# Minibinder mutants against the HTH merR-type domain-containing protein

Target sequence: MQAITIGEASRRTGWSPRMLRYLEQTGLVAPRRTNASYRRYGIRELNQLSALGELRRRFGVELSELTFALRLRRDPELRAAVETWLEGTSVPASDDVSPAWFEWEQRKHERLLAARDAA

Starting binder: SEEEEKRKAEELFEKLDKFGEEVAKSAKDPEEFREILKEILEIAKKAYRKGKYKEAMELPRPFFNFANKGASQ

Backbone model:
């Protein structure tokens, strides 16, 4: 499984290494560890970093305002309730930050990781 | 128009608030759900207070997708 370093992730996403460590500490974007405790910034983490940056740029959210997302990630029943809430009120999906946009960002990072692997 | 977008945002916030209470009735942890709902709405209402009515209406879904995408699978 390919992994890039925190320094490489910083260069590719624009987040400082200090901020990447902060995001890991909070759990908002925590790189997975291999059995040897090797820190891995893969496609999922890079997509999370890109999406987080876009939320900040587009909506002006602060990182402290996003830490409750951790409760959603750890609680499938809570996620289901929030999804029901949003669908039941007909909140329109934004294509800019929709699943399709998120998947487009993911393909971008996949291409990047594949290029690193080929080198 | 801007006036129409403002009215739609206010209407959406009211619907989200009212339907949120209906969802909370069935939630395993209603207080946890209400806290999440309040957090999302406050972020959206900040955009509304800045006159960004369309963004305010669109914010709840992208935030949920960010949180959900990081957790799913």

No binding measurements enter this account; structures and effects alike are predictions.

## The first loop and the second and third helices

The first mutant has methionine in place of Lys28, a loop residue salt-bridged to target Glu77, and asparagine in place of Arg61, which rests on target Leu86 from helix 3. Predicted affinity falls sharply, and the starting design remains the parent. No reliable binding mode emerges; the missing salt bridge may contribute, but the two mutations cannot be separated here.

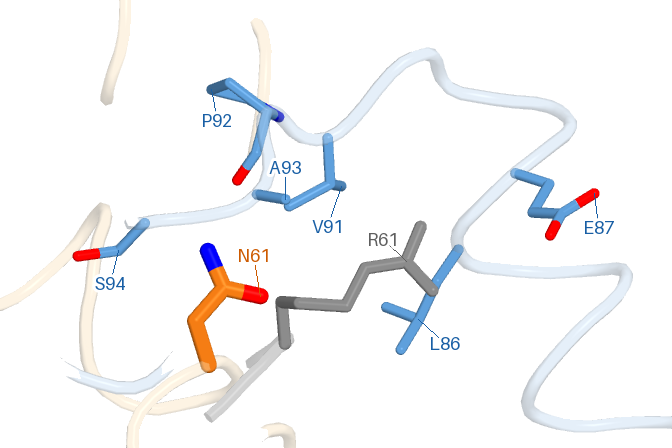
Asparagine (orange) in place of Arg61 (gray), overlaid on the parent's pose, with target Leu86, Glu87 and Val91 in blue. Here and below, any dashes link polar atoms that lie close in one sampled model; a bond that most other predictions lack is treated as absent in the text.

Serine in place of Leu41, a helix 2 contact of target Trp85, is paired with glutamine in place of Met57, which grazes target Val91 from helix 3. The pair is predicted to be severely damaging. The binder cannot be placed with confidence, possibly because polar groups weaken both the cover over Trp85 and the binder's own packing.

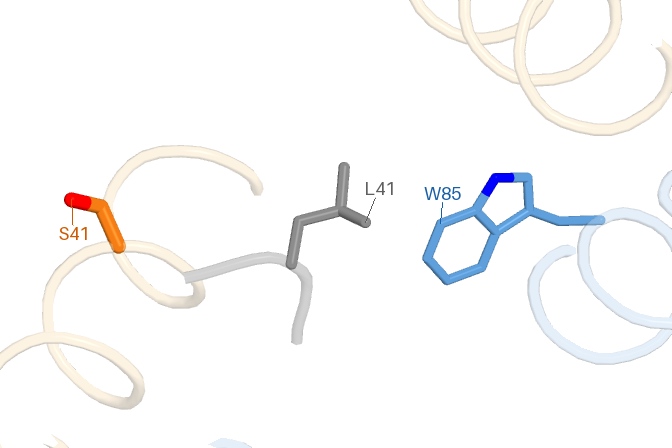
Serine in place of Leu41 beside target Trp85, overlaid on the parent's pose.

In helix 2, serine in place of Glu32 accompanies aspartate in place of Ile43. Glu32 pairs with target Arg71 and touches target Leu78, while Ile43 lies against target Val61 and Glu65. These mutations are predicted to destabilize the complex greatly, leaving its geometry uncertain. A carboxylate beside Glu65 is a plausible cause, though it is not tested alone.

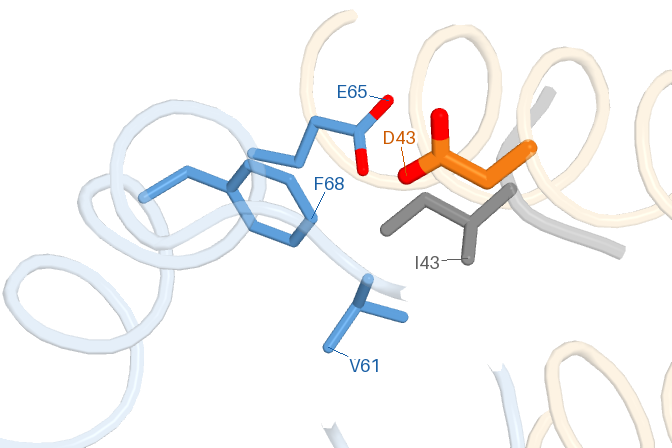
Aspartate in place of Ile43, overlaid on the parent's pose, with target Val61, Glu65 and Phe68.

Aspartate in place of Glu55 shortens a helix 3 side chain that touches target Phe59. Predicted affinity is essentially unchanged, and the parent is kept. Asp55 still reaches Phe59 and forms a salt bridge with target Arg58, so either acid appears to suit this site.

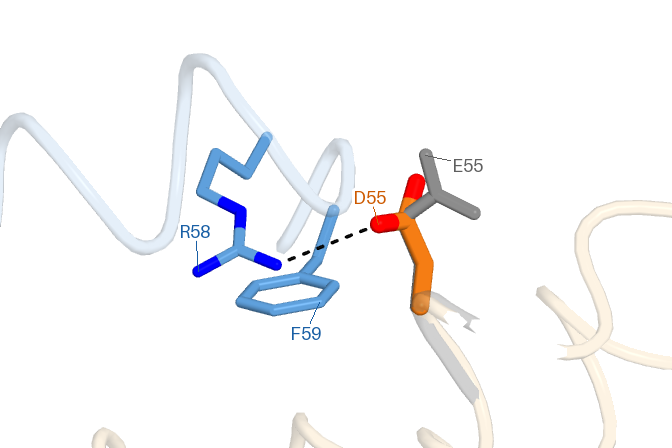
Aspartate in place of Glu55 near target Arg58 and Phe59, with the parent overlaid on the new pose.

Histidine in place of Lys28 changes only the loop partner of target Glu77. Predicted affinity falls steeply, and no dependable pose results. Histidine is shorter and mostly neutral, so this result, like that of the methionine-containing mutant, suggests a need for a long, positive side chain.

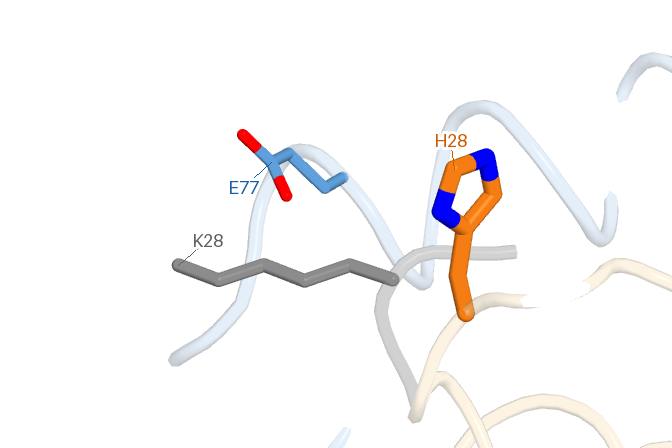
Histidine in place of Lys28 near target Glu77, overlaid on the parent's pose.

Tyrosine in place of Arg61 puts a ring at the helix 3 contact with target Leu86. The mutation is predicted to be tolerated, without benefit, and is not retained. Tyr61 also lies against Leu86, suggesting that nonpolar bulk matters more here than charge.

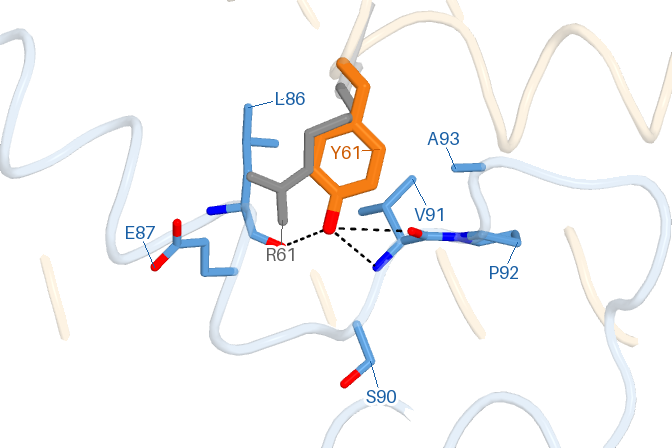
Tyrosine in place of Arg61, with target Leu86, Glu87 and Val91.

## Helix 2 beside target Leu78 and Trp85

Methionine in place of Phe33 alters a residue nestled among target Leu78, Ala81, Val82 and Trp85. It is predicted to be highly damaging. There is no trustworthy model of the new contacts, but a flexible chain probably fills this hydrophobic hollow less well than a broad, rigid ring.

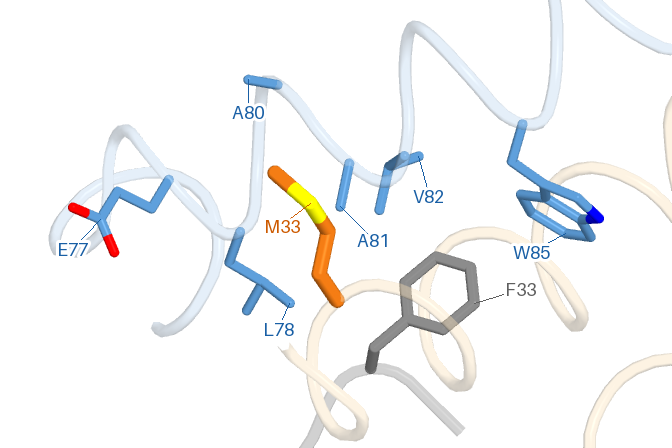
Methionine in place of Phe33, overlaid on the parent's pose, with target Leu78, Ala81, Val82 and Trp85.

Lysine in place of Glu32 reverses the charge facing target Arg71, while valine in place of Leu37 trims a contact with target Trp85. Predicted affinity rises, and this double mutant becomes the parent. Lys32 only brushes target Asp75 and Leu78, and Val37 stays against Trp85. Elsewhere, binder Phe66 gains target Ala51, while binder Leu41 and Ile43 lose target Trp85 and Val61, respectively. These contacts do not readily explain the gain, and neither mutation can be credited alone.

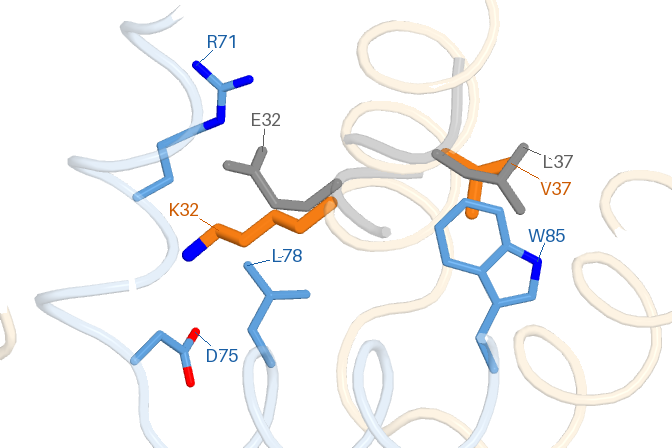
Lysine in place of Glu32 and valine in place of Leu37, with target Arg71, Asp75, Leu78 and Trp85.

Glutamate in place of Ile36 changes a side chain that meets target Phe68, Leu72, Leu78 and Val82. This is predicted to destabilize the complex. Glu36 keeps Phe68 and pairs with target Arg71, but the binder shifts and its Leu16 loses a backbone hydrogen bond to target Trp85. The salt bridge apparently cannot repay the lost hydrophobic packing.

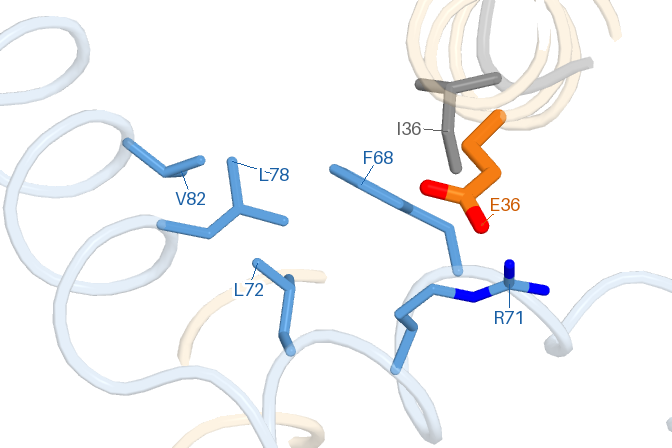
Glutamate in place of Ile36, with target Phe68, Arg71, Leu72, Leu78 and Val82.

## Target Phe68 and the charged margins

Aspartate in place of Phe63 replaces a helix 3 ring that contacts target Leu55, Phe59, Val61, Leu66 and Phe68. Predicted affinity drops markedly, with no well-defined complex. Burying a small, charged group among these nonpolar residues is likely to be costly.

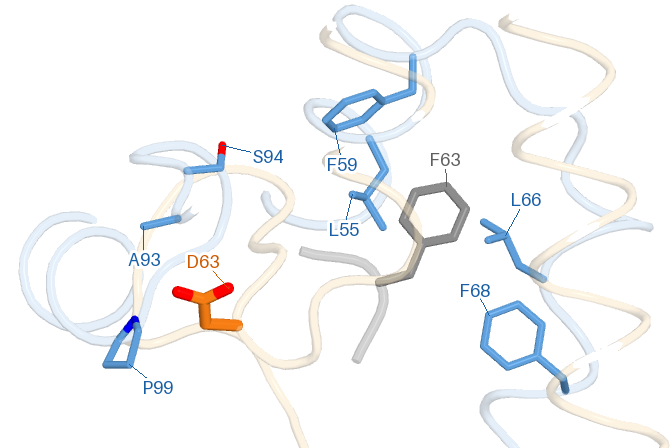
Aspartate in place of Phe63, overlaid on the parent's pose, with target Leu55, Phe59, Leu66 and Phe68.

Another helix 2 mutant combines isoleucine in place of Lys32, which skims target Asp75 and Leu78, with aspartate in place of Glu39, a salt-bridge partner of target Arg71. The combination is predicted to be very damaging, and its binding mode is unresolved. The shorter acid may fail to reach Arg71, or isoleucine may sit poorly near Asp75.

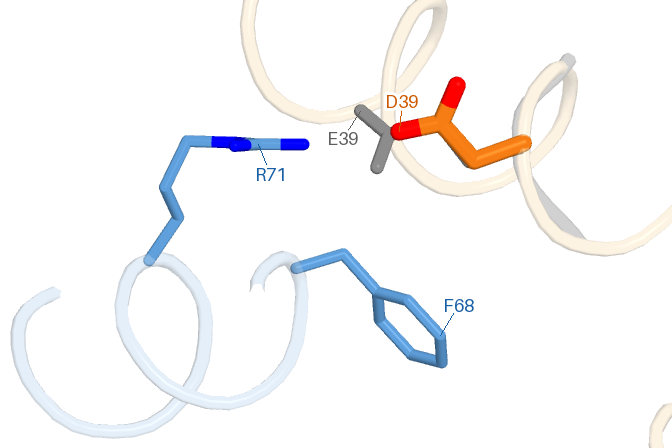
Aspartate in place of Glu39, overlaid on the parent's pose, with target Phe68 and Arg71.

Glycine in place of Lys46, the helix 2 partner of target Glu65, comes with serine in place of Arg61, which in this parent lightly touches target Leu86, Glu87, Val91 and Pro92. Predicted affinity falls. Neither new residue holds a lasting contact, and binder Phe63 parts from target Phe59 and Val61. Lost side-chain contacts and weaker helix formation could both contribute.

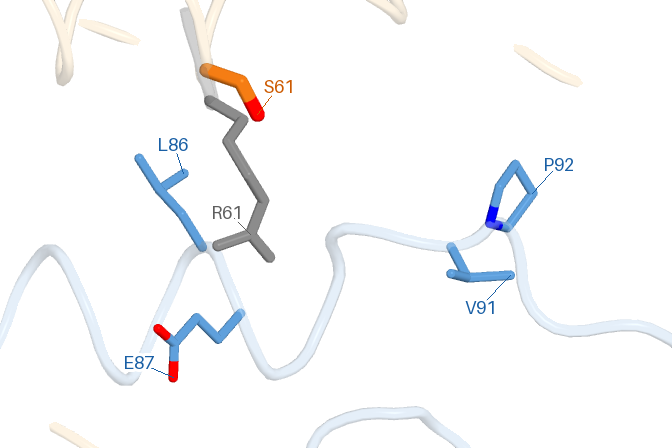
Serine in place of Arg61, with target Leu86, Glu87, Val91 and Pro92.

## The C-terminal loop and the edge of helix 2

Isoleucine in place of Lys69 changes a loop residue, just beyond helix 3, that leans on target Phe102. Predicted affinity rises substantially, making this mutant the parent. Ile69 lies against target Arg44, Asn47 and Gln48, with backbone hydrogen bonds to target Gln48 and Arg73, although binder Phe63 loses some packing. An uncharged, branched side chain may settle more readily than lysine near these arginines, helping to anchor the loop.

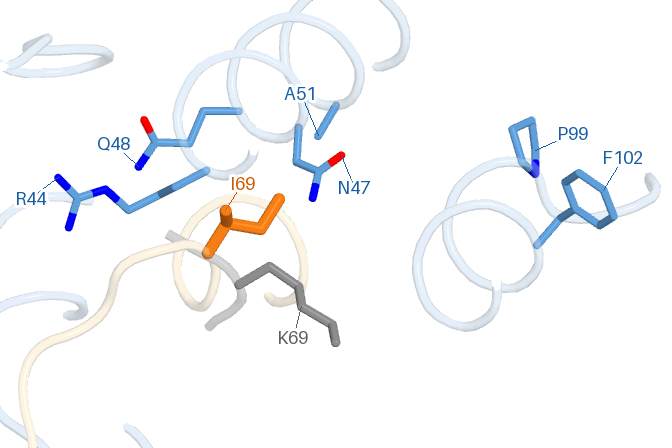
Isoleucine in place of Lys69, with target Arg44, Asn47, Gln48 and Phe102.

Leucine in place of Lys46 revisits the salt bridge with target Glu65. Predicted affinity holds level, and the parent stands. Leu46 rests against Glu65 in a shifted pose, where binder Lys50 hydrogen-bonds to the backbone of target Gly60 and helix 1 gives up some contact with target Trp85. Gains and losses may cancel, and the charge itself appears dispensable.

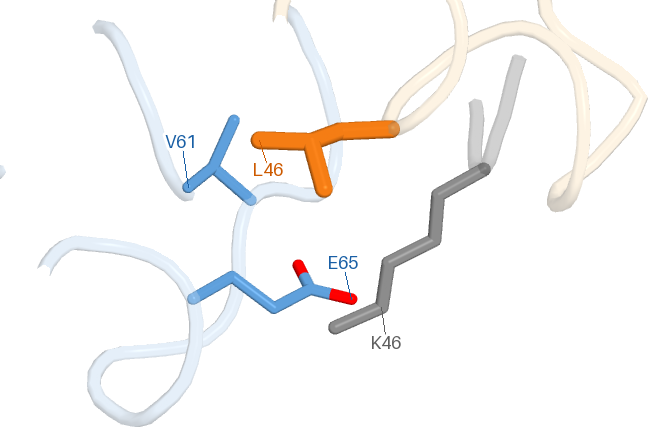
Leucine in place of Lys46 near target Val61 and Glu65, with the parent overlaid on the new pose.

Arginine in place of Glu35 reverses a helix 2 charge paired with target Arg71. The mutation is predicted to be tolerated but is not carried forward. Arg35 lies against Arg71 despite their like charges, perhaps because water screens the repulsion.

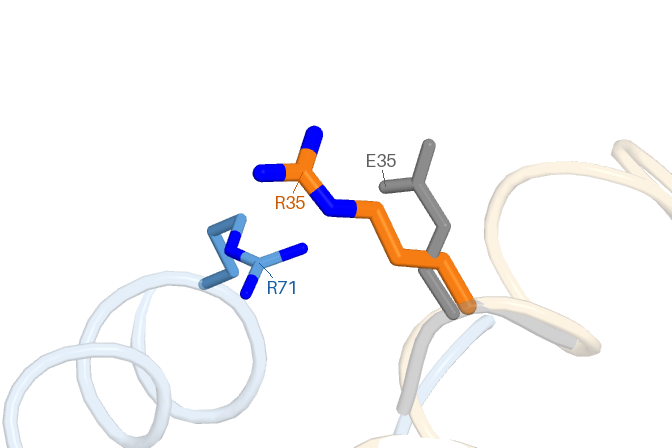
Arginine in place of Glu35 beside target Arg71.

## Helix 3 near target Leu55 and Leu66

Leucine in place of Phe63 removes a ring that now meets target Leu66, Phe68, Ala69 and Leu72. The mutation is predicted to stabilize the complex and enters the parent. Leu63 contacts target Leu55 and Phe68, binder Ile36 reaches target Val82, and binder Phe66 gains a backbone hydrogen bond to target Arg73, while binder Lys32 loses a salt bridge to target Asp75. A smaller residue that, unlike aspartate, remains hydrophobic may let its neighbours seat more closely.

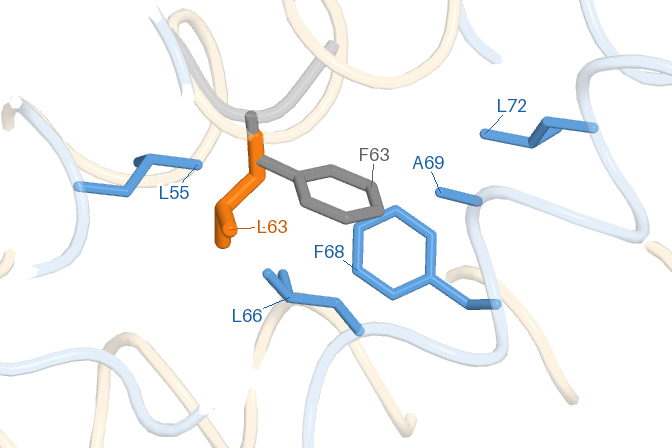
Leucine in place of Phe63, with target Leu55, Leu66, Phe68, Ala69 and Leu72.

Isoleucine in place of Leu63 moves the branch point of the side chain touching target Leu55 and Phe68. Predicted affinity is about the same, so leucine stays. Ile63 trades Leu55 for target Leu66, and binder Phe66 and Ala67 lose their backbone hydrogen bonds to target Arg73. A restored salt bridge between binder Lys32 and target Asp75 may help compensate.

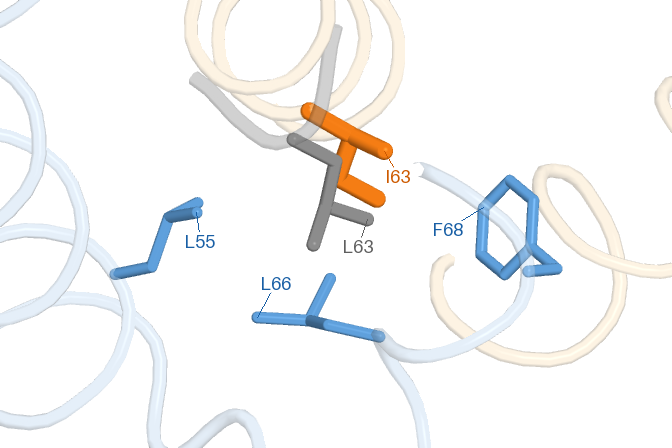
Isoleucine in place of Leu63, with target Leu55, Leu66 and Phe68.

## The interface as a whole

The best design carries Lys32, Val37, Leu63 and Ile69, and its predicted affinity is far above that of the start.

Final binder: SEEEEKRKAEELFEKLDKFGEEVAKSAKDPEKFREIVKEILEIAKKAYRKGKYKEAMELPRPLFNFANIGASQ

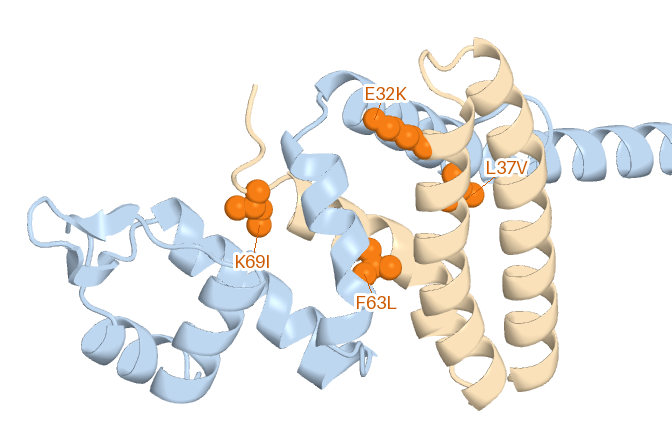
The final complex, with the target pale blue, the binder pale orange and side chains that differ from the start as orange spheres.

The predictions favor a broad hydrophobic face over target Phe68, Leu78, Val82 and Trp85. On the binder, this means an aromatic ring at 33 and a nonpolar residue at 36, supported in the model by Leu16, Phe19, Val37, Ile40 and Leu41. Binder position 63 is best served by leucine or isoleucine, and position 69 by isoleucine beside target Arg44 and Gln48.

Among the binder's charges, the predictions most clearly favor Lys28 opposite target Glu77, while Lys32 is favored in combination with Val37. Binder positions 35, 46, 55 and 61 each accept an alternative. The predictions argue against acids at 36 and 63, methionine at 33 and neutral residues at 28. Less certainly, because the evidence comes from paired mutations, they also disfavor small polar residues at 41 and 43, a shorter acid at 39, and cutting back 46 and 61 together.